# A nanobody against an archaeal lipoate-protein ligase

Let's begin with an arginine. It sits on a strand of our target, an archaeal lipoate-protein ligase, with hydrophobic leucines to one side and a loop bearing an aspartate nearby. Our binder is a nanobody, numbered sequentially along its chain.

Here is the target: MKINIPSYQQGLYKSAGGLIRVFLKEKDGKIDDILFTGDFFIFPEDSLNIMAQSLKNAALDKKIIIDTLKEVYLKENVDSPGATPEDFANAVMAATSR

And here is the starting binder: QVQLVESGGGLVQAGGSLRLSCAASRSDFIILLMGWYRQAPGKQRELVADIFRNGNTDYADSVKGRFTIARDNAKNTAYLQMNSLKPEDTAVYYCNAFPDDSSVAELWGQGTQVTVSS

The predicted pose of the binder on its target:
């Protein structure tokens, strides 16, 4: 996992399934780059990368982020006990200036 | 009340090694994430490395391959092995911990000076 720390903001959110950490680079109110890390279970193995890619260029709007992640969960049949699309969205919003 | 007790800093020649330690004053609670940030004069504090309770790690690009973070969950203690030190690594290093307790804020150590001379 690679981190370009000077240009990225961080957000943390405690889900029932574990700690979610977001590294976020925003540009013009949108997600320029995003990375999910943390201490939780998620399957299939590549789910976090797919979720991050699906959010590139999305507006930093909680509802849009939730809806985008829900679509990934359905398409990829994601299993993440105790960690929901809403929890991941909360971690993204925690990384913003608000 | 919980305090983070830091040790292991100092002065070292370039190419040398140091090992930082950070121990919570209590070990009867869970820490979800432990790590180090560093701050050089006139610069913002930046993440160096951290380690989740399950052992997952993250490293800044500038230290990857040279620094190794580890933790002992039974002692709520983290260790940062810093090898191949460079003058650019000179900074105050701050231990940070994120407890699994919604009523307790993020914990910070007092900081330890690391100075790498040419």

Every structure and outcome here comes from computation, not experiment. Each step mutates the working design, our best so far, and is judged against it.

## CDR2 and the hydrophobic patch

We first put leucine in place of the binder's Phe52, which lies against the target's Leu19, Arg21, Gly38 and Asp39, and phenylalanine in place of Tyr59, which has no steady contact. The predicted effect on binding is a large reduction. No reliable pose emerges, perhaps because leucine cannot cover what the ring covers.

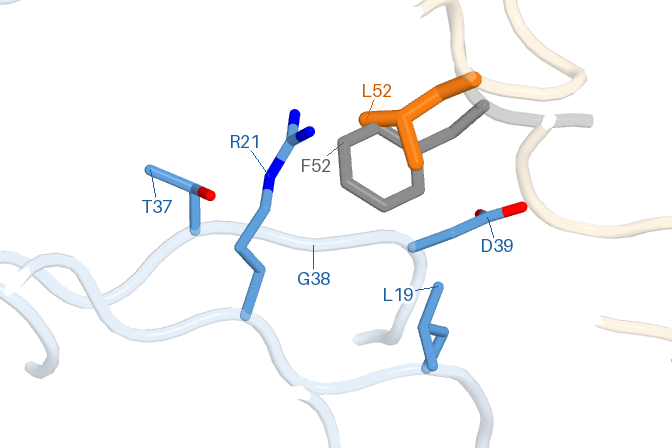
Leucine in place of Phe52 near target Leu19 and Arg21, with the old side chain gray, the new orange and target residues blue. Throughout, dashed lines are the polar contacts of just the one model drawn; some don't hold up in repeat predictions, and the text doesn't count them.

Next comes glutamine in place of Asn54, which hydrogen-bonds to the target's Asp39, and arginine in place of Asp100, which grazes the target's Lys14. Once these are introduced, the modelled interaction weakens sharply. The binder cannot be placed with confidence; glutamine may be too long, or arginine may repel the lysine.

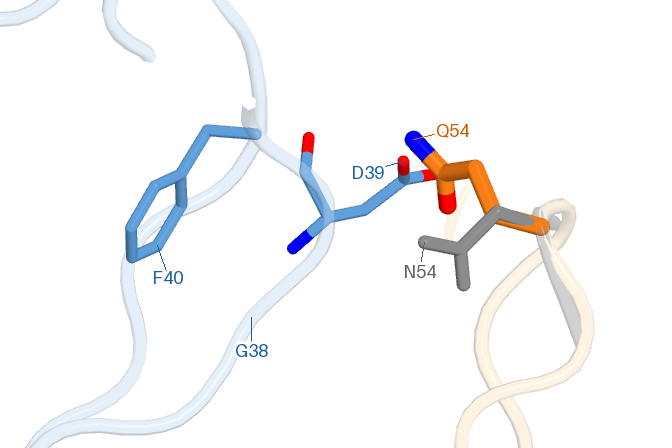
Glutamine in place of Asn54, overlaid on the earlier pose near target Asp39.

Now take alanine in place of Phe52, the ring over the target's Leu19, with glycine in place of Asp101 and leucine in place of Val104, both lacking steady contacts. With these installed, we expect a far inferior binder. Its pose is uncertain, plausibly because alanine leaves a hollow.

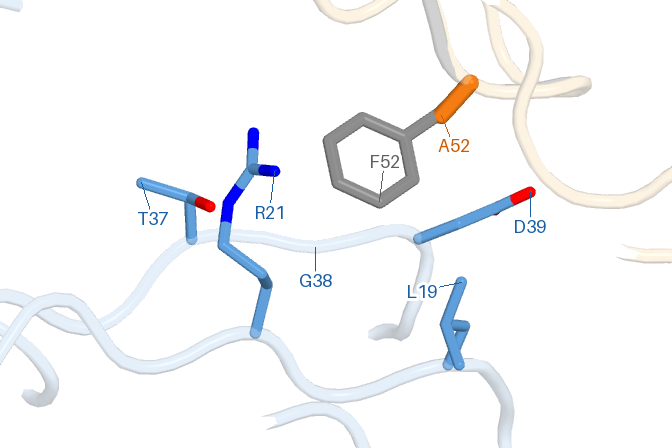
Alanine in place of Phe52, overlaid on the earlier pose near target Leu19 and Arg21.

We try tyrosine in place of that same Phe52, tryptophan in place of the noncontacting Tyr59, and serine in place of Phe98, which rests on the target's Leu12 and Leu19. For this variant, predicted affinity declines. Tyrosine keeps the ring's contacts except Arg21, while serine only brushes Leu12. Lost hydrophobic cover may be the cost.

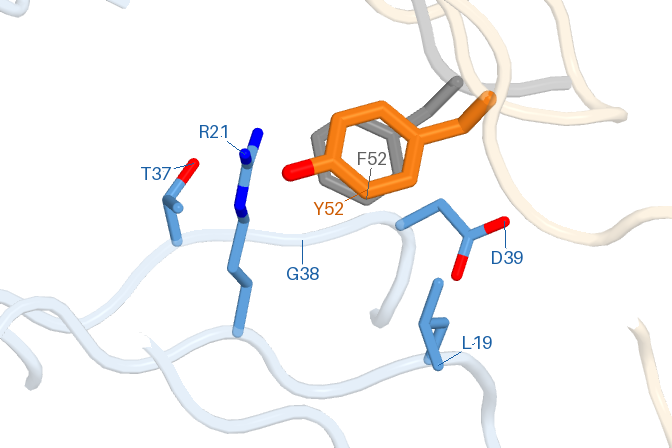
Tyrosine in place of Phe52, near target Leu19, Arg21 and Asp39.

The binder's Leu33 and Phe98 both touch those target leucines. We put serine in place of Leu33, leucine in place of Phe98, and threonine in place of the noncontacting Ser102. The computed hold on the target is much weaker. No dependable pose remains, possibly because both hydrophobic contacts shrink together.

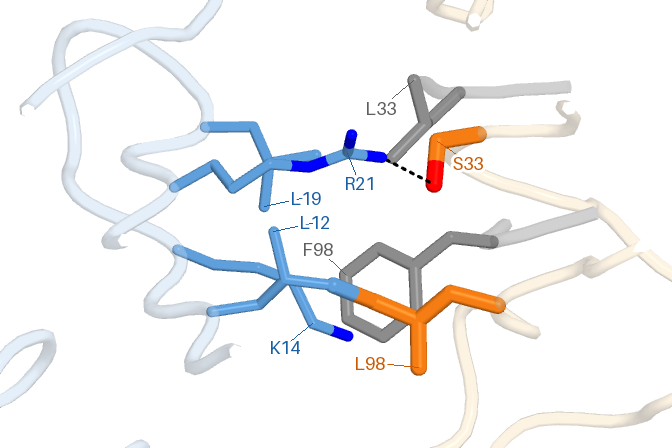
Serine in place of Leu33 and leucine in place of Phe98, near target Leu12 and Leu19.

Both residues in the following step meet the target's Arg21. We put glutamine in place of Asp50, its salt-bridge partner, and methionine in place of Phe52. The predicted effect is a large loss of binding, with no trustworthy pose. Removing the countercharge, the ring or both could be responsible.

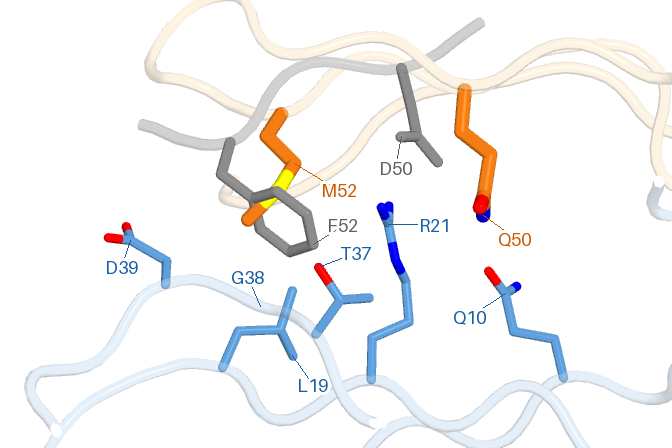
Methionine in place of Phe52 and glutamine in place of Asp50, near target Arg21.

## Along CDR2, from the target's Asp39 to Thr37

Consider glycine in place of Asn54, whose side chain and backbone both bond to the target's Asp39. Once it is introduced, the modelled interaction strengthens. The backbone hydrogen bond survives, and glycine may let the turn adopt its shape with less strain. We carry this mutation forward.

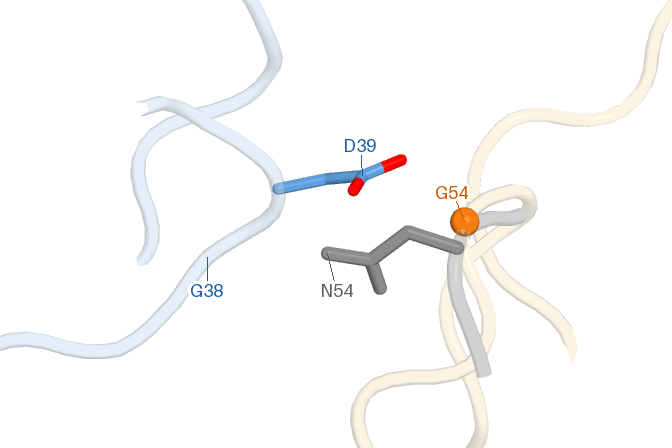
Glycine in place of Asn54, beside target Gly38 and Asp39.

Then we have glutamate in place of Leu33, which touches the target's Leu19, and glutamine in place of Asp58, which pairs with the target's Arg21, hydrogen-bonds to Thr37 and touches Ile3. With both installed, the binder is predicted to be far inferior. It finds no convincing pose; burying charge against leucine is one likely difficulty.

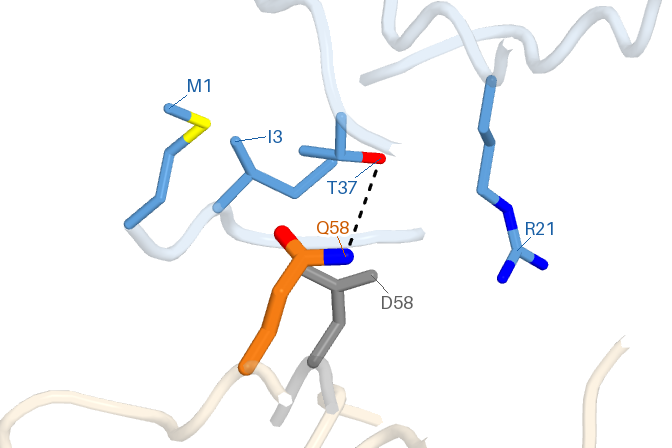
Glutamine in place of Asp58, near target Ile3, Arg21 and Thr37.

What about aspartate in place of Tyr59, which skims the target's Ile3? Predicted affinity holds about steady. Aspartate only grazes the target's Met1, suggesting a peripheral position. The working design keeps tyrosine.

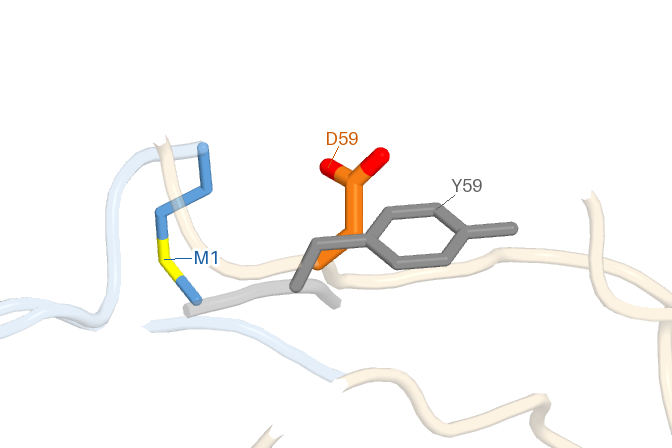
Aspartate in place of Tyr59, near target Met1.

Now comes valine in place of Asp58, the partner of the target's Arg21 and Thr37, with phenylalanine in place of the noncontacting Val104. The computed hold is stronger. Valine gives up the salt bridge and hydrogen bond but stays against Thr37, while phenylalanine makes no steady contact. A nonpolar group may be easier to bury here, though we cannot separate the mutations. Both join the working design.

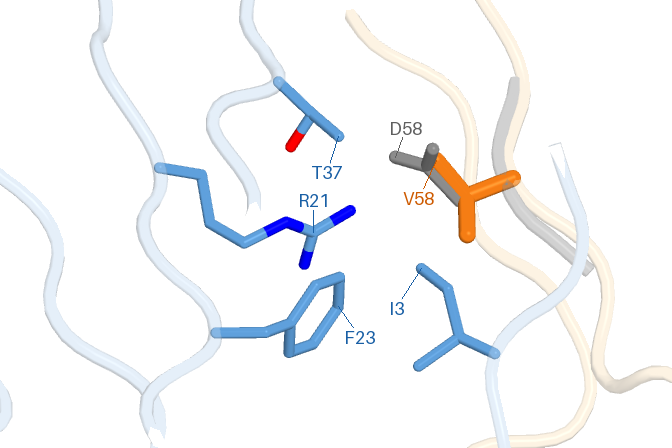
Valine in place of Asp58, near target Arg21 and Thr37.

We put aspartate in place of Val58, which sits against the target's Thr37, and asparagine in place of the noncontacting Asp28. The predicted effect is a reduction in binding. The salt bridge to Arg21 returns, and Asn28 makes no steady contact. That bridge may not repay the cost of stripping water from aspartate.

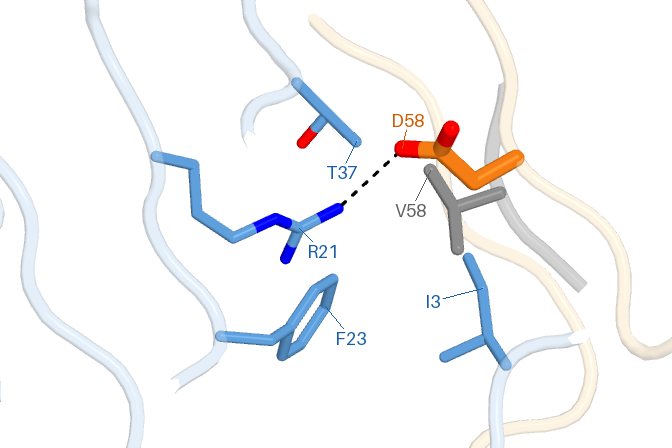
Aspartate in place of Val58, near target Arg21 and Thr37.

Again we take aspartate in place of Val58, beside the target's Thr37, now with serine in place of Arg53, which brushes the target's Asp39. The modelled interaction weakens greatly. Serine still brushes Asp39, and aspartate reaches Arg21 and Met1 but leaves Thr37. The binder's Phe98 also loses the target's Leu19, so poorer packing may contribute.

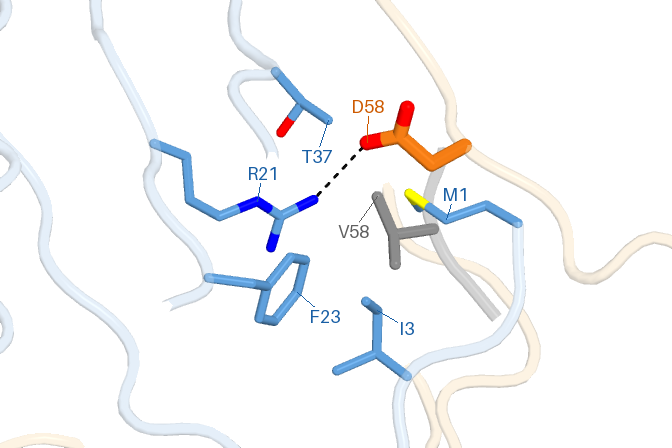
Aspartate in place of Val58, near target Met1, Arg21 and Thr37.

## CDR1 and the surrounding loops

This step combines glycine in place of Leu32, which touches the target's Lys14 and Leu19, aspartate in place of Val58, against the target's Thr37, and glutamate in place of the noncontacting Ala105. With these installed, we expect a much poorer binder. Glycine hardly reaches Leu19, aspartate again meets Arg21 and Met1, and glutamate makes no steady contact. The binder's Tyr37 loses its hydrogen bond to the target's Gln10. Each return to Asp58 has fared worse, which implicates it without isolating it.

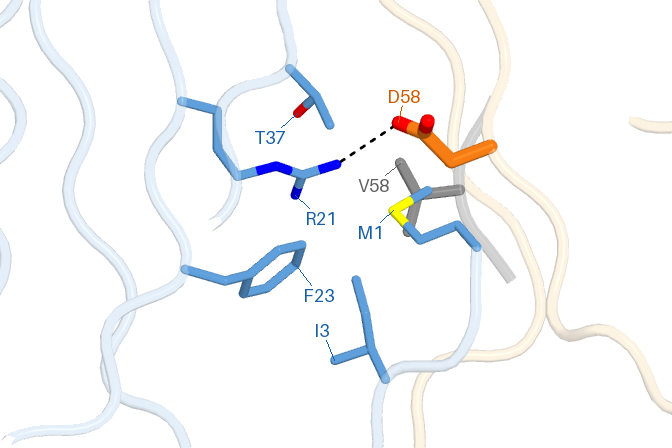
Aspartate in place of Val58, among target Met1, Ile3, Arg21 and Thr37.

Next is glycine in place of Leu32, against the target's Lys14 and Leu19, serine in place of Arg53, at the edge of the target's Asp39, and aspartate in place of the noncontacting Pro99. For this variant, predicted affinity improves greatly, and we keep all three.

The new residues touch little, but the pose shifts. The binder's Leu33, Tyr37 and Gln44 gain contacts with the target's Arg21, Ile5 and Asn4, respectively, while its Phe98 leaves Leu19 and its Asp100 loses a salt bridge to Lys14. Trimming side chains and releasing proline's constraint may let the binder settle differently. Gly32 and Ser53 each appeared in a losing variant, so context seems to matter.

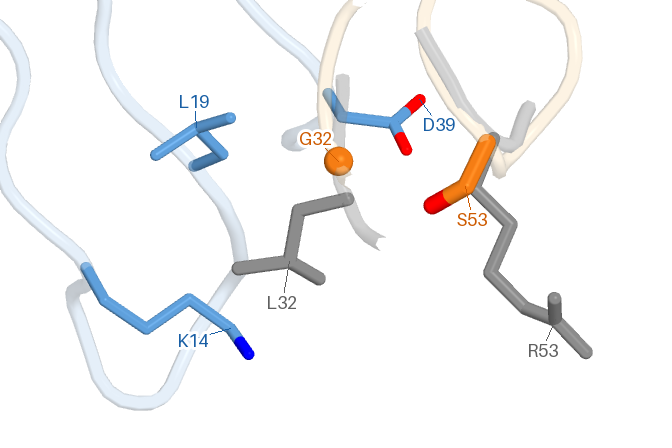
Glycine in place of Leu32 and serine in place of Arg53, near target Lys14, Leu19 and Asp39.

We try phenylalanine in place of Gly32, which skims the target's Leu19, and valine in place of Phe52, now spanning the target's Leu19, Arg21 and Thr37 through Asp39. The computed hold is far weaker, and the pose becomes unreliable. Valine probably covers too little, and the added ring may crowd the shifted interface.

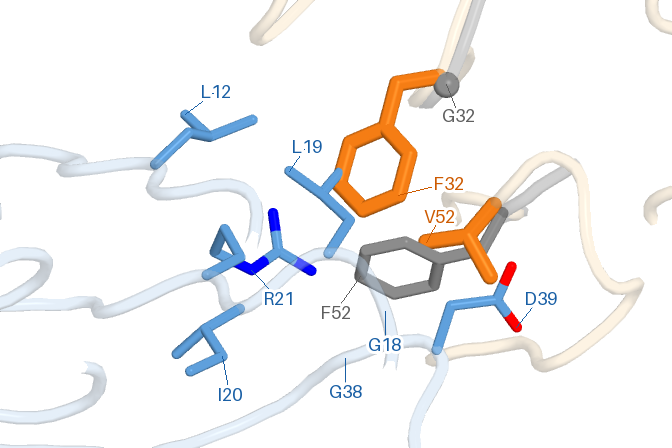
Valine in place of Phe52 and phenylalanine in place of Gly32, overlaid on the earlier pose near target Leu19 and Arg21.

## Opposite the target's Gly38 and Asp39

Take serine in place of Asn56, which hydrogen-bonds to the backbone of the target's Gly38. The predicted effect is roughly neutral. Serine keeps that bond and adds one to Asp39, so either small polar residue seems adequate. Asparagine stays.

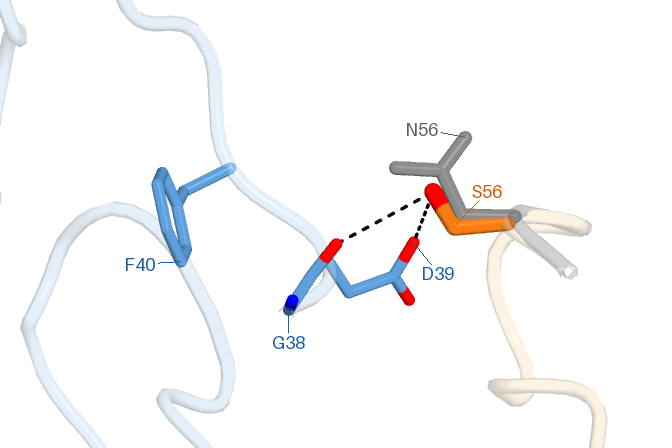
Serine in place of Asn56, beside target Gly38 and Asp39.

We put glutamate in place of Phe52, the ring over the target's Leu19 and Arg21, and arginine in place of Gly54, whose backbone bonds to the target's Asp39. Once they are introduced, the modelled interaction weakens severely, leaving no credible pose. Charge complementarity probably cannot make up for a missing ring and a bulkier turn.

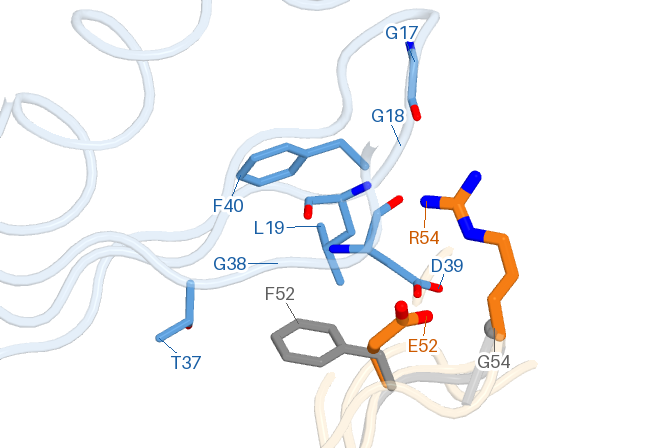
Glutamate in place of Phe52 and arginine in place of Gly54, overlaid on the earlier pose near target Leu19 and Asp39.

## The whole interface

The best design carries Gly32, Ser53, Gly54, Val58, Asp99 and Phe104. It has a confidently modelled interface and is predicted to bind far better than the start.

Here is its sequence: QVQLVESGGGLVQAGGSLRLSCAASRSDFIIGLMGWYRQAPGKQRELVADIFSGGNTVYADSVKGRFTIARDNAKNTAYLQMNSLKPEDTAVYYCNAFDDDSSFAELWGQGTQVTVSS

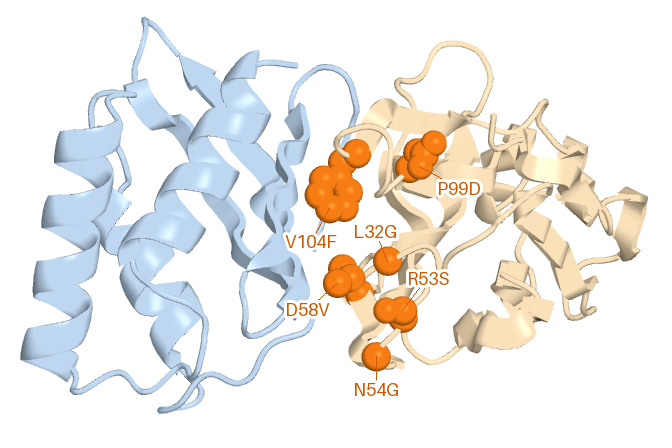
The final complex, target pale blue and binder pale orange, with side chains that differ from the start as orange spheres.

So what does this target want? The predictions favor a binder that meets its Arg21 with aspartate at position 50 and phenylalanine at 52. Every replacement of that ring fared worse, though always alongside other mutations. They favor glycine at 54, a small polar residue at 56 for the target's Gly38 backbone, and valine over aspartate at 58.

They also favor hydrophobic cover for the target's Leu12 and Leu19, supplied in the final pose by Leu33, Phe98 and Phe104 along with Phe52. The binder's framework grips the target's N-terminus, with Arg45, Leu47 and Asp61 making backbone hydrogen bonds to Ile5, Ile3 and Met1.

The predictions argue against polar residues at binder positions 33 and 98, long side chains at 54 and, in the shifted pose, perhaps bulk at 32. Nor do they reward a salt bridge for its own sake: the best design gives up those at positions 58 and 100.